# Fitting an antibody to a piranha cystatin

A lone tryptophan sits in a loop of our target, a cystatin-B-like protein from Pygocentrus nattereri. What should an antibody Fv offer such a protein?

Target sequence: MTTMCSRPNTANQNIQTYCDEVKPRVDSRTGKTHDVFIAKTYITKPGDQTVYLVKVHVGGDTYYHVKLMKNPAALWNKAVLQSTQIGMKLNDPLQF

Starting antibody: VH: EVKLLESGPGLVAPSESLSITCTISGFSLTDYGVSWIRQPPGKGLEWLGVINQKGRKEFNSLFKSRLSITRDNSKSQVFLEMDSLQTDDTAMYYCAKHTKLGYLDYWGQGTSVTVSS VL: EIVMTQSPKFMSTSIGDRVNITCKATQNIWDELTWYQQKPGQSPQALIFLADERETGVPARFTGSGSGTDFTLTINNVKSEDLADYFCLQTLSDELTFGSGTKLEIK

Every structure and every shift in binding described here is a computed prediction, unconfirmed by measurement. HC and LC mark the antibody's heavy and light chains, each numbered sequentially. Each substitution is made on the template, the best design so far.

## Trial 1: LC L92F

LC Leu92 lies in CDR-L3, its contacts unknown because the starting antibody cannot be placed reliably on the target. Does L92F damage the interface?

Prediction: No, binding likely holds about level. The aromatic variant is equally hard to place, and the template stays.

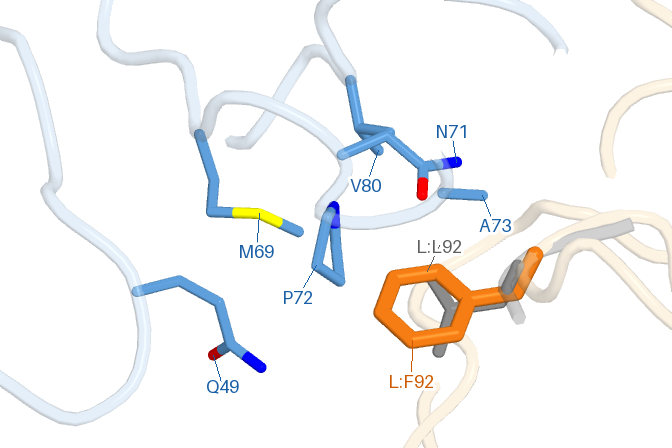
LC L92F near target Met69, Asn71 and Val80, with the old side chain gray, the new one orange and target residues blue. In every panel, a dashed line is a polar contact in that particular model; some don't hold up in repeat predictions, and the text doesn't count them.

## Trial 2: LC W30L

LC Trp30, in CDR-L1, has no assignable partners either. Is the smaller side chain of W30L likely to make the antibody stickier?

Prediction: No, likely unchanged. The placement remains uncertain, and we keep tryptophan.

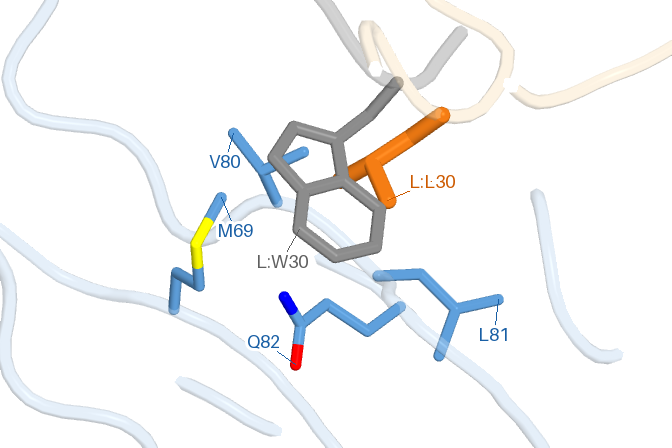
LC W30L beside target Met69, Val80 and Gln82.

## Trial 3: HC G33L

HC Gly33, in CDR-H1, has neither a side chain nor known contacts. What should we expect from G33L?

Prediction: Essentially no effect on binding. The added bulk yields no dependable pose, so glycine stays.

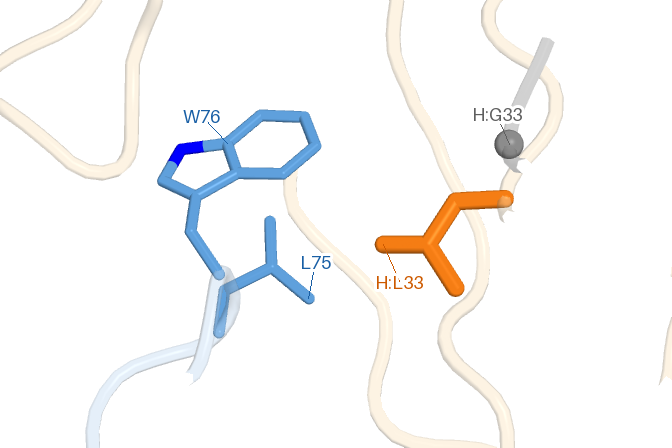
HC G33L with target Leu75 and Trp76.

## Trial 4: HC K54Y

The partners of HC Lys54, in CDR-H2, are also unresolved. Does K54Y, trading a positive charge for an aromatic ring, harm the interface?

Prediction: Yes, binding likely suffers. Without a trustworthy pose for either design, contacts cannot tell us why.

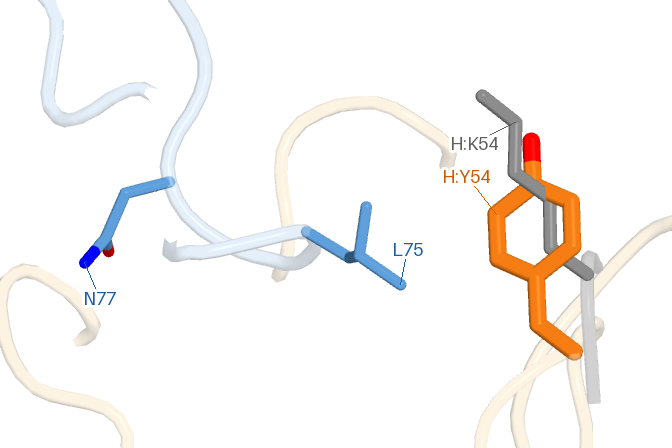
HC K54Y with target Leu75 and Asn77.

## Trial 5: LC E32Q

LC Glu32, in CDR-L1, has no established contacts. Will E32Q, turning its carboxylate into a neutral amide, make the antibody stickier?

Prediction: Yes, likely far stickier. A credible pose emerges, with LC Gln32 hydrogen bonding to target Lys78 and resting against target Val80. An amide plausibly costs less to bury beside valine than a charge does, while still accepting a bond from lysine. This becomes the template.

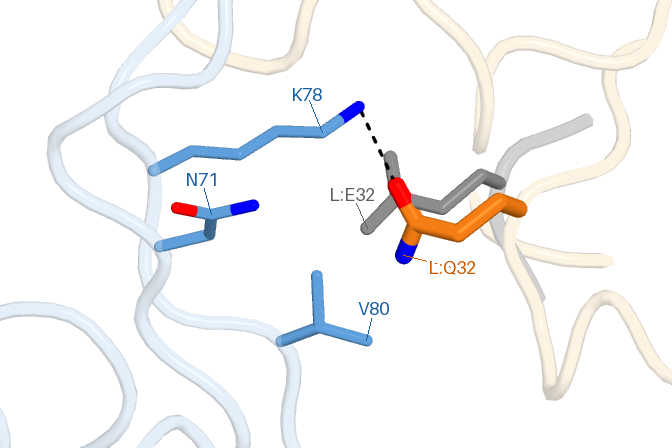
LC E32Q among target Asn71, Lys78 and Val80.

## Trial 6: HC H98I

HC His98, in CDR-H3, lies against the target's loop tryptophan, Trp76. What is the expected effect of H98I?

Prediction: Expected to diminish binding greatly. Isoleucine still meets the tryptophan, but HC Arg56 loses its hydrogen bond to the backbone of target Ala74. Histidine's flat, polar ring may position this loop in a way a branched hydrocarbon cannot.

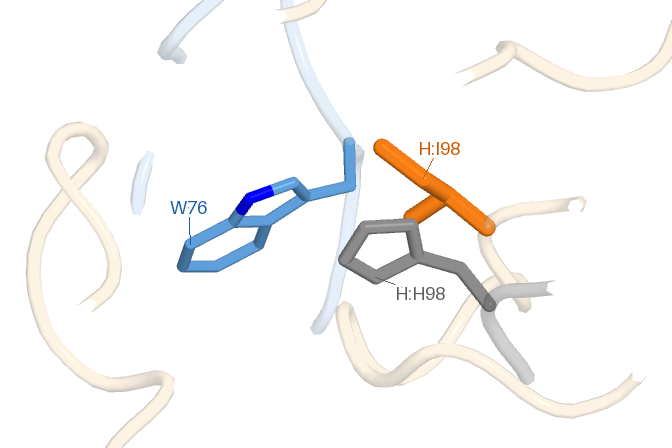
HC H98I beside target Trp76.

## Trial 7: HC G33Y

In the current template, HC Gly33 just grazes target Trp76. Does G33Y damage the interface?

Prediction: Yes, binding likely weakens. Tyrosine contacts target Leu75 and Trp76 and hydrogen bonds to the leucine's backbone, while LC Ser93 and Leu96 also engage the tryptophan. However, HC Asn52 and Arg56 lose hydrogen bonds to the target backbone, and the asparagine leaves the tryptophan. The large ring seems to displace better interactions than it adds.

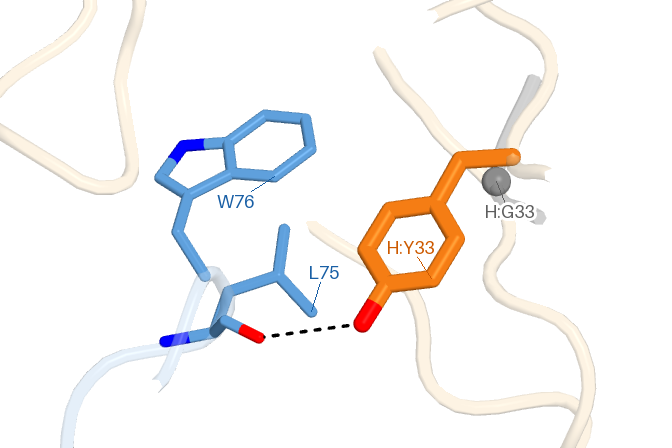
HC G33Y with target Leu75 and Trp76.

## Trial 8: LC D31L

LC Asp31, in CDR-L1, forms a salt bridge with Arg25 on a target helix. Is D31L likely to tighten binding?

Prediction: No, binding is likely far weaker. The variant can no longer be placed with confidence. Leucine cannot pair with arginine's charge, which suggests the bridge helps fix the antibody's orientation.

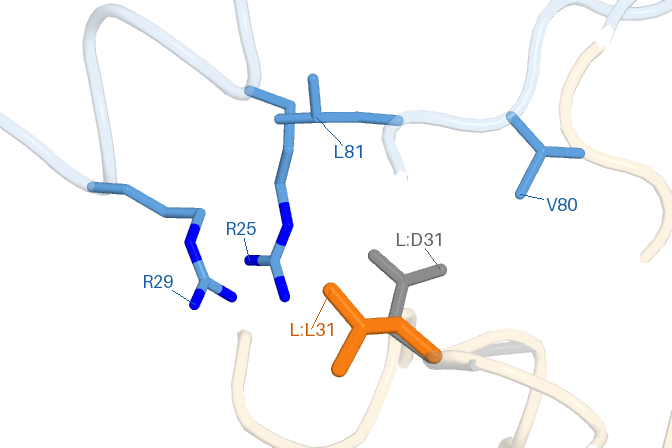
LC D31L, overlaid on the template's pose, near target Arg25, Arg29 and Val80.

## Trial 9: HC G102D

HC Gly102, in CDR-H3, only brushes target Trp76 and Lys78. What should G102D do to binding?

Prediction: Expected to reduce it sharply. Aspartate presses against both residues without forming a salt bridge, and the backbone of HC Leu101 loses its hydrogen bond to the lysine. Burying an unpaired charge beside the tryptophan is a plausible cost.

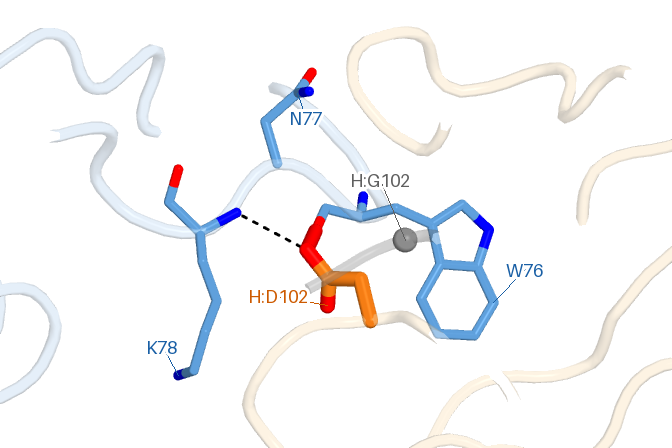
HC G102D with target Trp76, Asn77 and Lys78.

## Trial 10: LC Q32V

LC Gln32 hydrogen bonds to target Lys78 and touches target Val80. Does Q32V hurt the interface?

Prediction: Yes, binding likely suffers badly. Valine keeps the nonpolar contact, and LC Trp30 and Leu92 gain others, but target Lys78 loses its bonds to this position and to the backbones of HC Leu101 and LC Thr91. Extra packing apparently cannot compensate for stripping the lysine of partners.

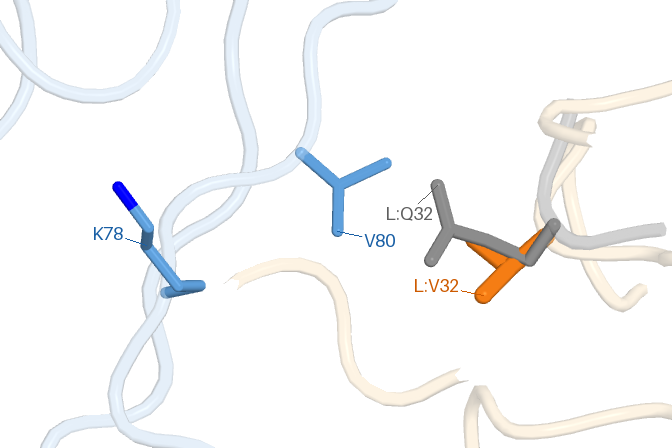
LC Q32V beside target Lys78 and Val80.

## Trial 11: HC G102A

HC Gly102 still makes only glancing contact with target Trp76 and Lys78. Will G102A make the antibody stickier?

Prediction: Yes, likely stickier. Alanine nestles against both, probably filling a small gap without adding charge. The HC Leu101 backbone bond disappears here too, so its loss alone cannot explain the aspartate result. G102A joins E32Q in the template.

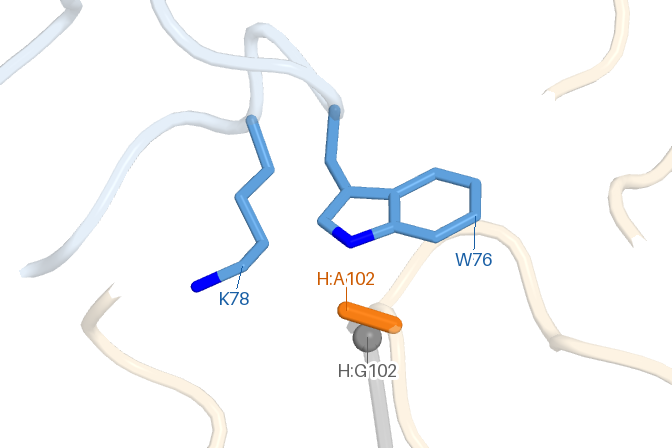
HC G102A with target Trp76 and Lys78.

## Trial 12: HC H98F

HC His98 rests against target Trp76. What do we expect from H98F, which keeps a flat ring?

Prediction: Expected to diminish binding greatly. Phenylalanine retains that contact and LC Trp30 gains one with target Met69, but the bond from HC Arg56 to target Ala74 breaks, as it does with isoleucine. Histidine's compact shape or polarity seems to matter beyond aromaticity.

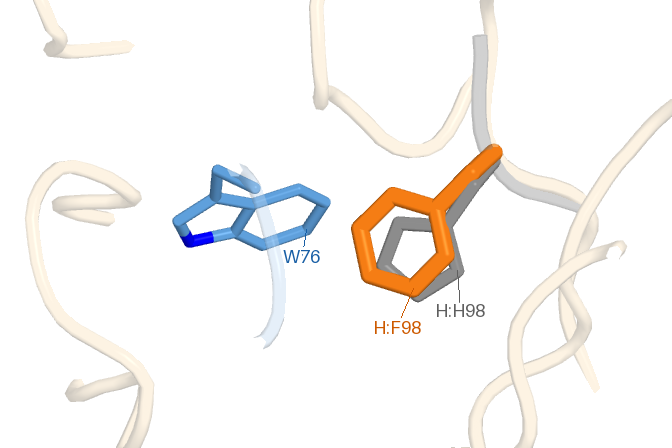
HC H98F beside target Trp76, with the template overlaid on the variant's pose.

## Trial 13: HC L101I

HC Leu101, in CDR-H3, now scarcely reaches target Lys78. Does L101I damage the interface?

Prediction: No, binding likely holds. The backbone hydrogen bond to the lysine returns, while HC Ala102 loses its contact with that residue. The two changes may cancel, and the template stays.

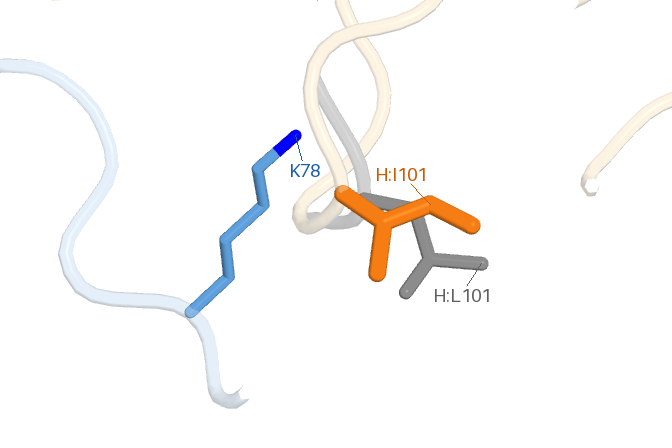
HC L101I beside target Lys78.

## Trial 14: LC D94R

LC Asp94, in CDR-L3, lies against target Ala74 and Leu75 and hydrogen bonds to the latter's backbone. Is D94R likely to make the antibody stickier?

Prediction: No, likely much less sticky. Arginine merely skims the leucine. HC Arg56 loses contacts with target Ala73 and Leu75, and HC Ala102 with target Lys78, although LC Trp30 reaches target Met69. A long hydrogen bond donor probably cannot replace a short acceptor, and may repel HC Arg56.

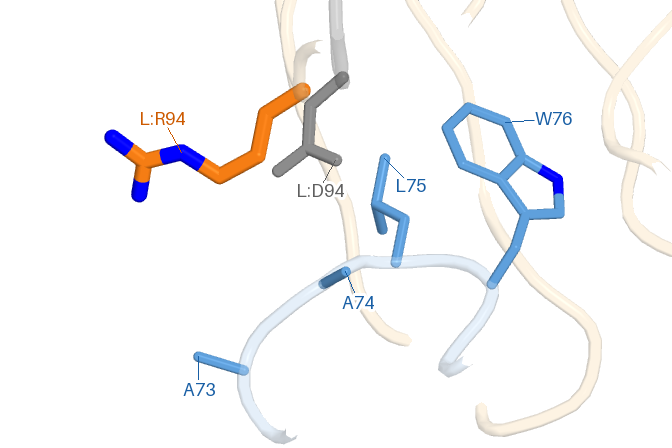
LC D94R along target Ala73, Ala74, Leu75 and Trp76.

## Trial 15: HC R56Y

HC Arg56, in CDR-H2, hydrogen bonds to the backbones of target Ala73 and Ala74 and leans on target Leu75. What is the expected effect of R56Y?

Prediction: Expected to weaken binding severely. Tyrosine makes neither bond and hardly meets the leucine. Its rigid ring presumably cannot reach the backbone carbonyls as flexible arginine does.

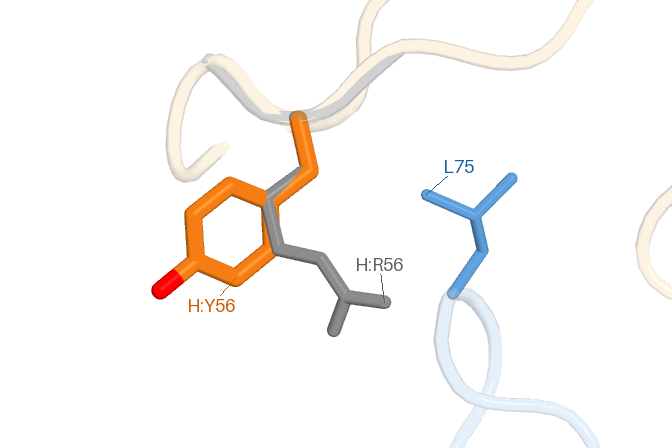
HC R56Y beside target Leu75, with the template overlaid on the variant's pose.

## What this target wants

The best design carries LC E32Q + HC G102A. It has a confidently modelled interface and is predicted to bind far better than the starting antibody.

Final antibody: VH: EVKLLESGPGLVAPSESLSITCTISGFSLTDYGVSWIRQPPGKGLEWLGVINQKGRKEFNSLFKSRLSITRDNSKSQVFLEMDSLQTDDTAMYYCAKHTKLAYLDYWGQGTSVTVSS VL: EIVMTQSPKFMSTSIGDRVNITCKATQNIWDQLTWYQQKPGQSPQALIFLADERETGVPARFTGSGSGTDFTLTINNVKSEDLADYFCLQTLSDELTFGSGTKLEIK

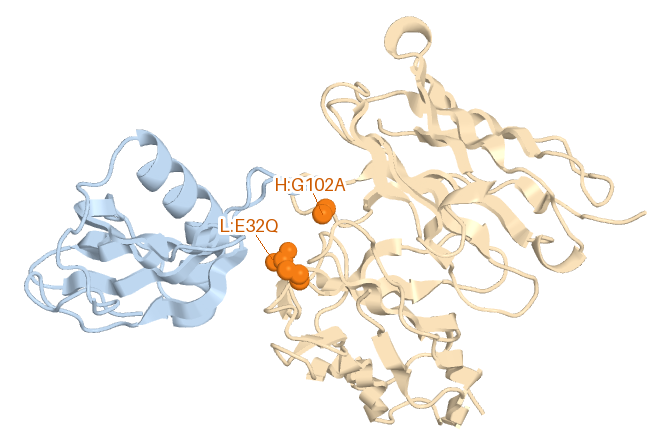
The whole complex, with the target pale blue, the antibody pale orange and the side chains of LC E32Q + HC G102A as orange spheres.

Around target Lys78, the predictions favor a neutral amide at LC position 32 and a small, uncharged alanine at HC position 102. They favor holding the target loop from Ala73 to Trp76 by its backbone, through polar HC Asn52, HC Arg56 and LC Asp94, while HC Val50, His98 and Ala102 surround the tryptophan. On the helix, target Arg25 pairs with acidic LC Asp31, Asp52 and Glu53, though only the first is tested here.

The predictions disfavor acids at LC 32 or HC 102, a reversed charge at LC 94, and tyrosine at HC 33 or 56. They also advise against trading the polar side chains at LC 31, LC 32 and HC 98 for hydrophobic ones, even when new packing appears.